# Minibinder variants against a Porphyromonas phosphoesterase

The target is the phosphoesterase PA-phosphatase related protein from Porphyromonas.

Target sequence: MRLFTLFTLALLLLLSPYSRTLAQSSSSDTLAPSPDPLSVLLPGGIFAAYPLHHSDVAIRTTRHSLLGARWRNPYDDHMQFASYGLQLAMRCGGATGRSRTWGEMLTADGIAALGTAAIVLSVKKGVHRMRPDGSTANSFPSGHTATAFLGAELFNLEYGADYPLLARLQYIFATSVAFGRMANNRHWYSDVLWGGLIGVSMAHVGYLVSDLIFGRYIPAVSPEIPDNYFYLSLLCSRHLSGGFGCIGAQIGWQTSSLNYAAEVSLRPDKEHPTLHGDLLVGMPLYQWRYLELRHSYGIGIGYDKATREHSYTHLQAGLEAHPRLHYLDKLGLFLRLHCEPYRQSYLTLGVLLRHRGW

Starting binder: MLLITFWYIILYKNYKKFVEEFKKDYKKDFPDAPDEAVDDDPDYRFHRRFPRYFPKYIAFHLILGIIFFKYYFSL

Modelled complex:
């Protein structure tokens, strides 16, 4: 599980070769604004649910009690393609969306589908996870869920600006396919969550590659970043000396010179789960065309329920690398030094998803 | 903290060089653009604005360093 989280995030970061087409974009080829914030936050939400894989057995037990051991329905076998089918049908009916031509849309769809298939099949071969019904050792991740969320996100990217309610219904539909996989006892809850993440992520890669091929790229560097904005971040990290790191969220405020954030994070563990609340101040180290380097300092309180002295001071200092590539500008890498006086010091390496809003 | 402070001092001492290098590179990449178009480039703006923010960044690190040193060696 932990290896595949890092693999997926590393793969997304390694797909940054598209920066080369920035200088050739013209105003007539400028793409629509960034996708709906919900579509960006959905992968972050699935990513943040990673520690919940320990609930896989409990969810299977609940499924048995509600549906019985023999219940199954082929609904999800057929319906995993429905959102993609609707995307095609709407264009056949004369609707236009983000893509100027059939070629642009089908190229994005094809690359997304091939990338999804490659990742799902490769991870199934690498993990050998037994399905909850005991049939085969290719449970992780769910291919049906990946396909369904891929279709929903492809629809949202193509038509979400003009048909926002219809696009949101595709995610409800993809979620029903995900529940169908668990209801059919074919996949664990964590298989389904990671399948959805892969599908949504590859939809964005498909459109990025299509944009590069057809010269439809919004500039990689965003020269008009507001001096003042609020942001929301979701983050996941790994403890470098071993074990699981943290999952957390930030609310922050960026000014021209500094950014301020309030962060909560959780380190799951059976015996010593910890919760941290921190206030952070950040400032830039260096900024160039493709990458921004920042550093931050934080102070806060940690809480360890398992000890008699529950709370402790939590200090941190970190380095952050933020790509300035259009579809990757919401992702960041961080390395943090944590200092808990009279307890411990440790390093974490992680990734974050940042939404700039208000 | 010391390494970051040293890095900021290097940036401050060389900011004019970085500003001129970015102007030169911008003109090389976009020879038909007006001279003032570089003012919107984020890399140019970072280096041009850095001297305004340098005292704030240095003051922050000095204050934080004094607090940390006093606290650590008082224990």
């Amino acid at each position: 599980m932990r290896l595949f989280t890092l693999f997926t995030l590393a793969l997304l970061l390694l797909l940054s070769p598209y920066s080369r087409t920035l200088a050739q974009s013209s105003s007539s080829d400028t793409l629509a604004p960034s996708p709906d914030p919900l579509s960006v936050l959905l992968p972050g939400g699935i990513f943040a649910a990673y520690p919940l894989h320990h609930s896989d057995v409990a969810i299977r037990t609940t499924r048995h009690s509600l549906l019985g051991a023999r219940w199954r329905n082929p609904y999800d076998d057929h319906m995993q393609f429905a959102s993609y089918g609707l995307q095609l049908a709407m264009r056949c009916g004369g609707a236009t969306g983000r893509s100027r031509t059939w070629g642009e849309m089908l190229t994005a769809d094809g690359i997304a589908a091939l990338g999804t298939a490659a990742i799902v099949l490769s991870v199934k071969k690498g993990v050998h996870r037994m399905r909850p019904d005991g049939s085969t050792a290719n449970s992780f991740p769910s291919g049906h869920t990946a396909t369904a969320f891929l279709g929903a996100e492809l629809f949202n990217l193509e038509y979400g600006a003009d048909y926002p309610l219809l696009a949101r219904l595709q995610y409800i539909f993809a979620t029903s396919v995900a529940f169908g996989r668990m209801a059919n006892n074919r996949h664990w809850y964590s298989d389904v969550l990671w399948g959805g993440l892969i599908g949504v992520s590859m939809a964005h890669v498909g459109y990025l590659v299509s944009d590069l091929i057809f010269g439809r790229y919004i500039p990689a560097v965003s020269p008009e970043i507001p001096d003042n904005y609020f942001y929301l971040s979701l983050l996941c990290s790994r403890h470098l000396s071993g074990g699981f790191g943290c999952i957390g969220a930030q609310i922050g405020w960026q000014t021209s010179s500094l950014n301020y954030a309030a962060e909560v994070s959780l380190r799951p563990d059976k015996e010593h789960p910890t919760l941290h609340g921190d206030l952070l101040v950040g400032m830039p180290l260096y900024q160039w065309r493709y990458l921004e380097l920042r550093h931050s300092y934080g102070i806060g309180i940690g809480y360890d329920k398992a000890t008699r002295e529950h709370s402790y001071t939590h200090l941190q200092a970190g380095l952050e690398a933020h790509p300035r590539l259009h579809y990757l500008d919401k992702l960041g890498l961080f390395l943090r030094l944590h200092c808990e006086p009279y307890r411990q010091s440790y390093l974490t390496l992680g990734v974050l998803l940042r939404h700039r809003g208000w | 903290m010391l390494l970051i402070t040293f890095w900021y001092i290097i940036l401050y001492k060389n900011y004019k060089k970085f500003v001129e290098e970015f102007k030169k590179d911008y003109k090389k990449d976009f020879p038909d653009a007006p001279d003032e178009a570089v003012d919107d480039d984020p890399d140019y703006r970072f280096h041009r604005r850095f001297p305004r923010y340098f005292p704030k960044y240095i003051a922050f690190h000095l204050i934080l360093g004094i607090i940390f040193f006093k606290y650590y060696f008082s224990l």

All structures and binding effects here are computed predictions that only experiments could confirm.

## Step 1

What happens when the binder takes K to Y at position 56 and H to F at position 61? K56 hydrogen-bonds to target S257, and H61 to target Y297.

Prediction: The variant scores far below the start, which remains the current lead. No reliable complex emerges, perhaps because both hydrogen bonds are disrupted.

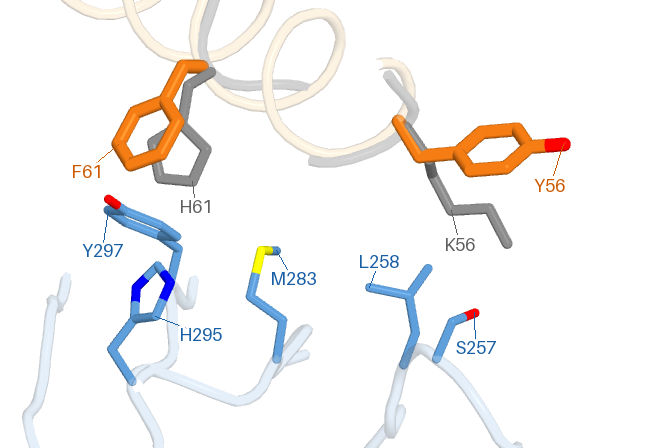
Positions 56 (K to Y) and 61 (H to F) on the earlier pose, with old side chains gray, new ones orange, and target S257, L258 and Y297 blue. Dashes in these pictures mark polar contacts in a single prediction; only those that persist from model to model count as bonds in the text.

## Step 2

What about I to Y at position 4 and D to E at position 43? I4 touches target L285 and H295, while D43 contacts target W288, R289 and R324.

Prediction: The pair outperforms the start in silico and becomes the current lead. The pose shifts, Y4 keeps the same partners, and E43 hydrogen-bonds to target Y286 while lying against Q287 and W288. Glutamate's longer reach may help, though neither mutation is tested alone.

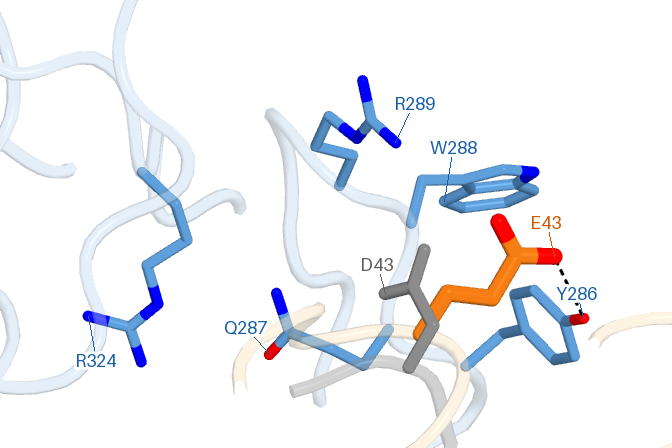
D to E at position 43, with target Y286, W288 and R324.

## Step 3

How do D to K at position 40 and F to V at position 60 fare? D40 has no stable contact, and F60 rests on target L258 and V281.

Prediction: The calculation favors this variant, and both mutations carry forward. V60 adds target M283 to its partners, while K40 grazes target E224. A better hydrophobic fit or better charge matching could be responsible.

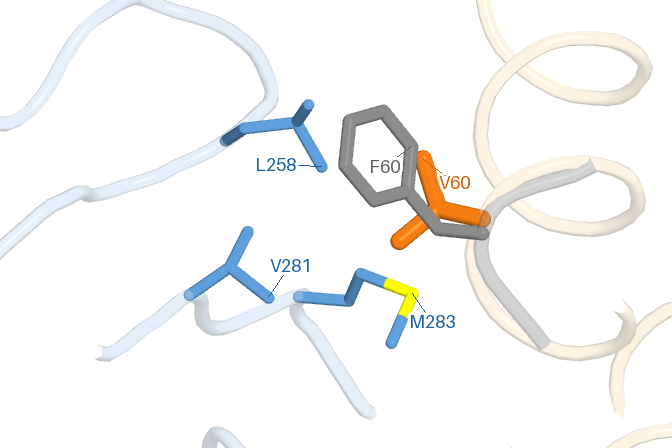
F to V at position 60, with target L258, V281 and M283.

## Step 4

What follows from Y to N at position 4, F to I at position 46, L to W at position 64 and F to H at position 68? The old residues touch target L285, Y286, V281 and L315, respectively, among others.

Prediction: This set badly underperforms the current lead in silico and is dropped. It has no dependable pose, plausibly because several hydrophobic contacts change shape or polarity at once.

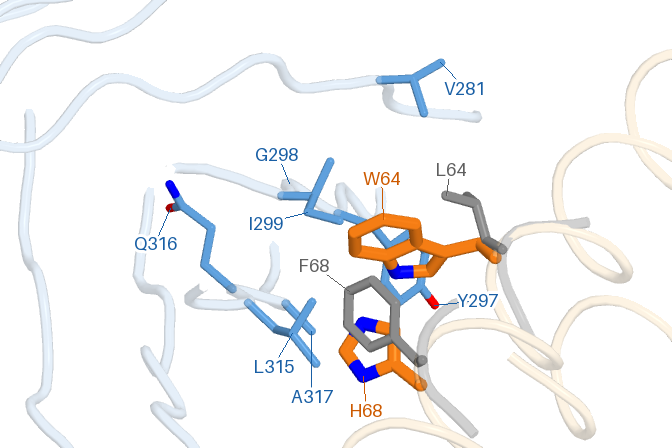
Positions 64 (L to W) and 68 (F to H) on the earlier pose, with target V281, Y297 and L315.

## Step 5

What do Y to I at position 4 and L to A at position 64 do? Y4 lies against target L285, H295 and Y297, and L64 against target V281 and Y297.

Prediction: The variant scores about level with the current lead, which stays. I4 still meets target L285 and H295, and A64 target Y297, so the extra bulk appears dispensable.

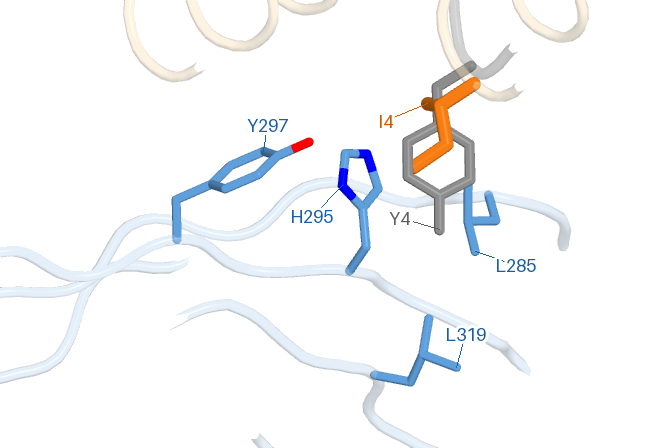
Y to I at position 4, with target L285, H295 and Y297.

## Step 6

What comes of F to H at position 30 and Y to R at position 57? F30 touches target R289, and Y57 covers target S257, L258, M283 and P284.

Prediction: The pair is strongly disfavored by the calculation and set aside. The binder cannot be placed reliably, possibly because arginine brings a charge into a largely nonpolar patch.

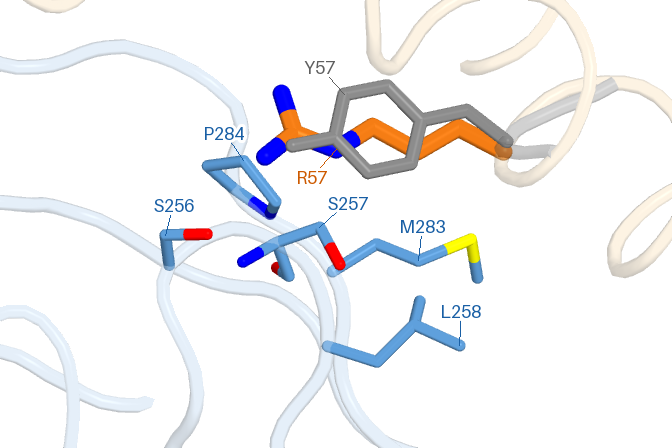
Y to R at position 57 on the earlier pose, with target L258, M283 and P284.

## Step 7

How about Y to F at position 8 and E to D at position 43? Y8 hydrogen-bonds to target H295 and the P284 backbone, and E43 to target Y286.

Prediction: The result scores far below the current lead and is discarded. No convincing pose appears. Since the start docks with D43, the missing Y8 hydroxyl is a suspect, though the shorter acid may contribute.

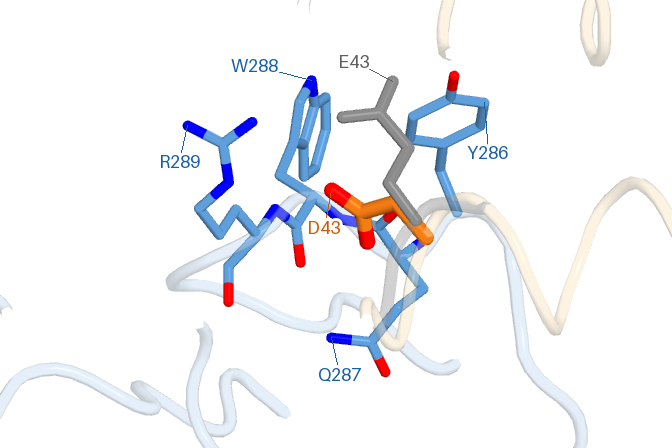
E to D at position 43 on the earlier pose, with target Y286, Q287 and W288.

## Step 8

What is the effect of Y to F at position 26 and L to A at position 64? Y26 brushes target S222 and R289, while L64 meets target V281 and Y297.

Prediction: The calculation shows no real preference, so the current lead stands. F26 skims target R289 and A64 retains target Y297, again suggesting that a small residue suffices at 64.

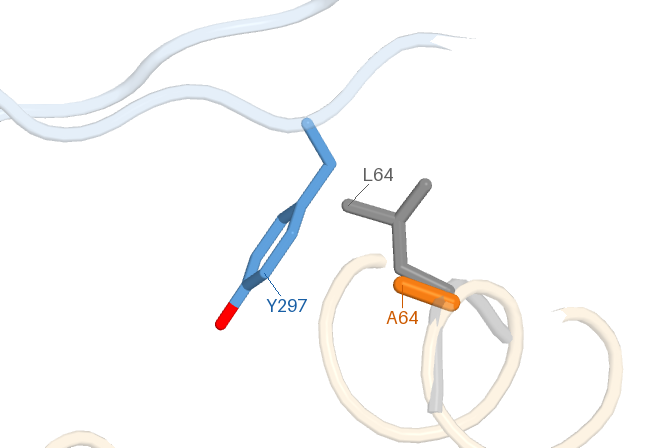
L to A at position 64 on the new pose, with target Y297.

## Step 9

What happens with Y to I at position 8 and E to I at position 43? Y8 hydrogen-bonds to target P284 and H295, and E43 to target Y286.

Prediction: In silico, the variant underperforms by a wide margin and is not kept. Its placement is uncertain, perhaps because isoleucine side chains can form none of those bonds.

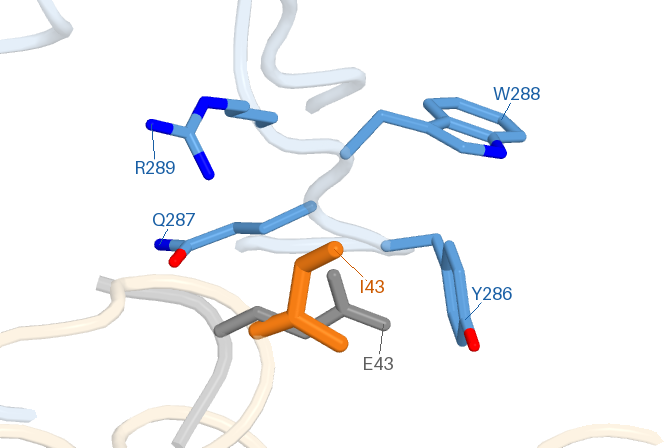
E to I at position 43, with target Y286, Q287 and W288.

## Step 10

How do Y to I at position 4, H to N at position 61, L to A at position 64 and Y to I at position 72 fare? Y4 and L64 both touch target Y297, H61 meets target M283 and H295, and Y72 grazes target L315.

Prediction: The combination scores above the current lead and replaces it. N61 hydrogen-bonds to target Y297, I72 has no lasting contact, and binder E43 gains a salt bridge to target R20. The mutations at 4 and 64 are neutral together in step 5, which points toward N61 or I72.

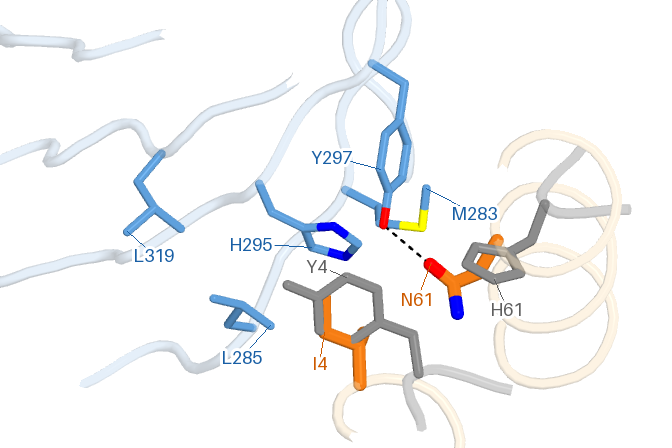
Positions 4 (Y to I) and 61 (H to N), with target L285, H295 and Y297.

## Step 11

What about D to S at position 29, F to N at position 30, E to D at position 43 and L to K at position 75? D29, F30 and E43 all contact target R289. F30 also lines target P219 through S222, E43 bonds to target Y286, and L75 touches target P341.

Prediction: The calculation heavily disfavors the set, and the current lead holds. S29 and N30 disengage, D43 loses target Y286 and R20, and K75 meets target Y342. Thinner contact with the target's loops probably contributes.

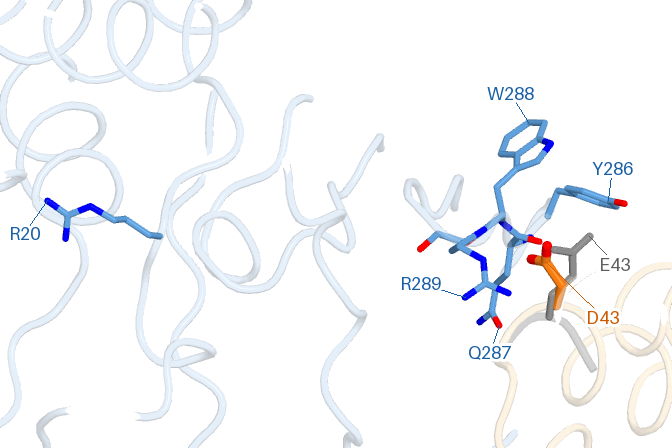
E to D at position 43, with target R20, Y286 and R289.

## Step 12

What do D to Y at position 29 and D to S at position 41 bring? Both aspartates form salt bridges with target R289, and D41 hydrogen-bonds to target S222.

Prediction: This pair scores below the current lead and is dropped. Y29 touches only target Q24, and S41 makes no stable contact, suggesting that target R289 prefers acidic partners.

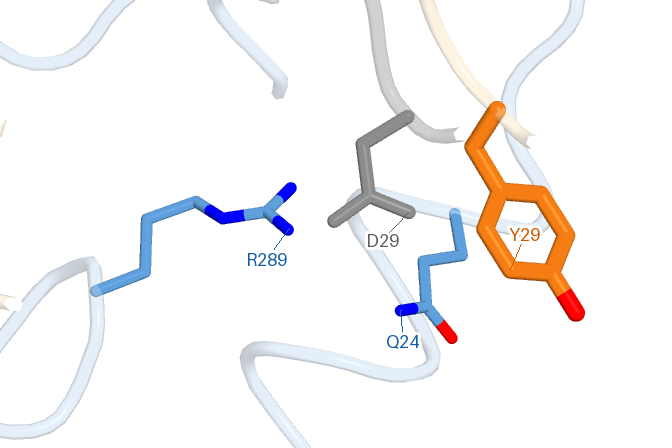
D to Y at position 29, with target Q24 and R289.

## Step 13

What results from F to R at position 46 and Y to R at position 71? F46 sits on target P284, Y286 and Q287, and Y71 on target T313, L315 and P341.

Prediction: The variant greatly underperforms in silico, leaving the current lead in place. R71 keeps its neighbors, whereas R46 gains hydrogen bonds but leaves target P284 and Y286 and approaches target R294. Lost aromatic packing and charge repulsion are likely causes.

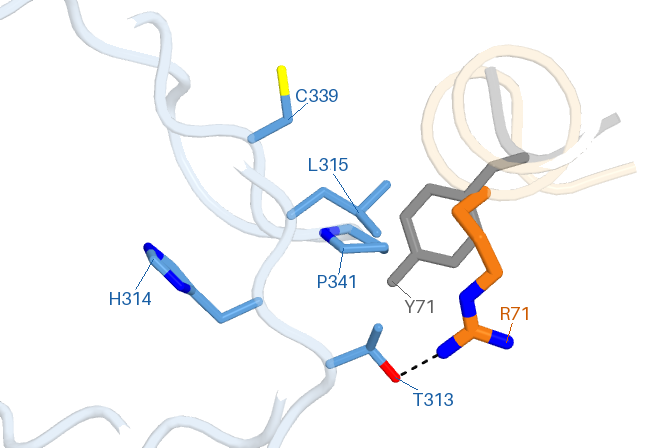
Y to R at position 71, with target T313, L315 and P341.

## Step 14

How about R to Q at position 45, R to L at position 49, V to K at position 60 and F to W at position 68? Both arginines pair with target D227, V60 touches target V281 and M283, and F68 covers target Y297 and L315 through A317.

Prediction: The set is disfavored by the calculation and not retained. Q45 and L49 lie by target I225 without the salt bridges, K60 trades target V281 for L258, and W68 trades target Y297 for C339. The missing charge pairs may explain part of the decline.

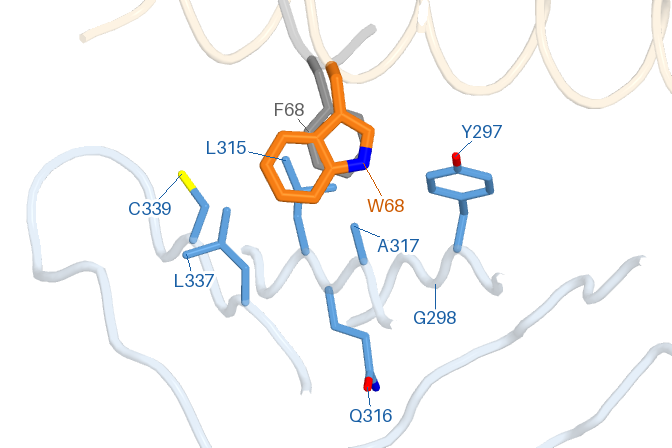
F to W at position 68, with target Y297, L315 and C339.

## Step 15

What follows from E to K at position 21 and F to A at position 22? E21 has no persistent contact, and F22 only brushes target R20 and R289.

Prediction: The variant outperforms the current lead in silico and takes its place. K21 stays off the target and A22 grazes target R289. Binder P42 gains contact with R289, while binder E43 loses its bridge to target R20. These contacts do not clearly explain the gain.

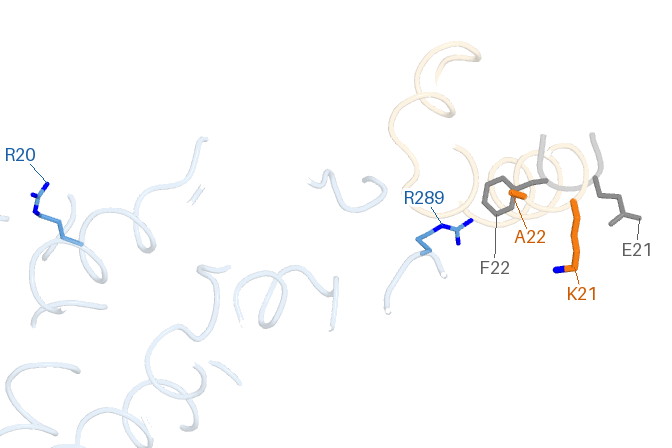
Positions 21 (E to K) and 22 (F to A), with target R20 and R289.

## What does this target want from a binder?

The best design comes from step 15 and scores far above the start, with a confidently predicted interface. It carries K21, A22, K40, E43, V60, N61, A64 and I72, with position 4 back at isoleucine.

Final binder: MLLITFWYIILYKNYKKFVEKAKKDYKKDFPDAPDEAVDKDPEYRFHRRFPRYFPKYIAVNLIAGIIFFKYIFSL

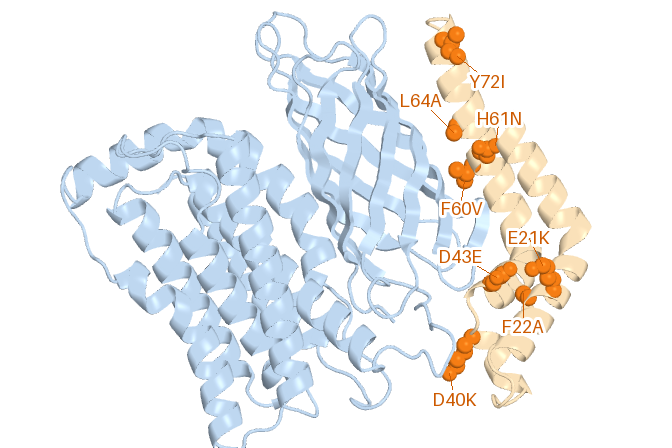
The final complex, with the target pale blue, the binder pale orange, and side chains that differ from the start as orange spheres.

The predictions favor hydrophobic cover for the target's strands: binder F46 and Y57 around target P284, V60 on target V281 and M283, and F68 near target L315. Modest side chains suffice at binder positions 4 and 64. Hydrogen bonds accompany this packing, from binder Y8 to target P284 and H295, K56 to target S257, and N61 to target Y297. Glutamate is the preferred acid at 43, beside target W288.

Along the target's loops, the calculations favor binder F30 and complementary charges: D29 and D41 for target R289, R45 and R49 for target D227, and K40 for target E224. They argue against arginine at 46 or 57, removing the Y8 hydroxyl, and breaking the salt bridges to target R289 and D227. Because every step combines mutations, each single-position preference remains an inference.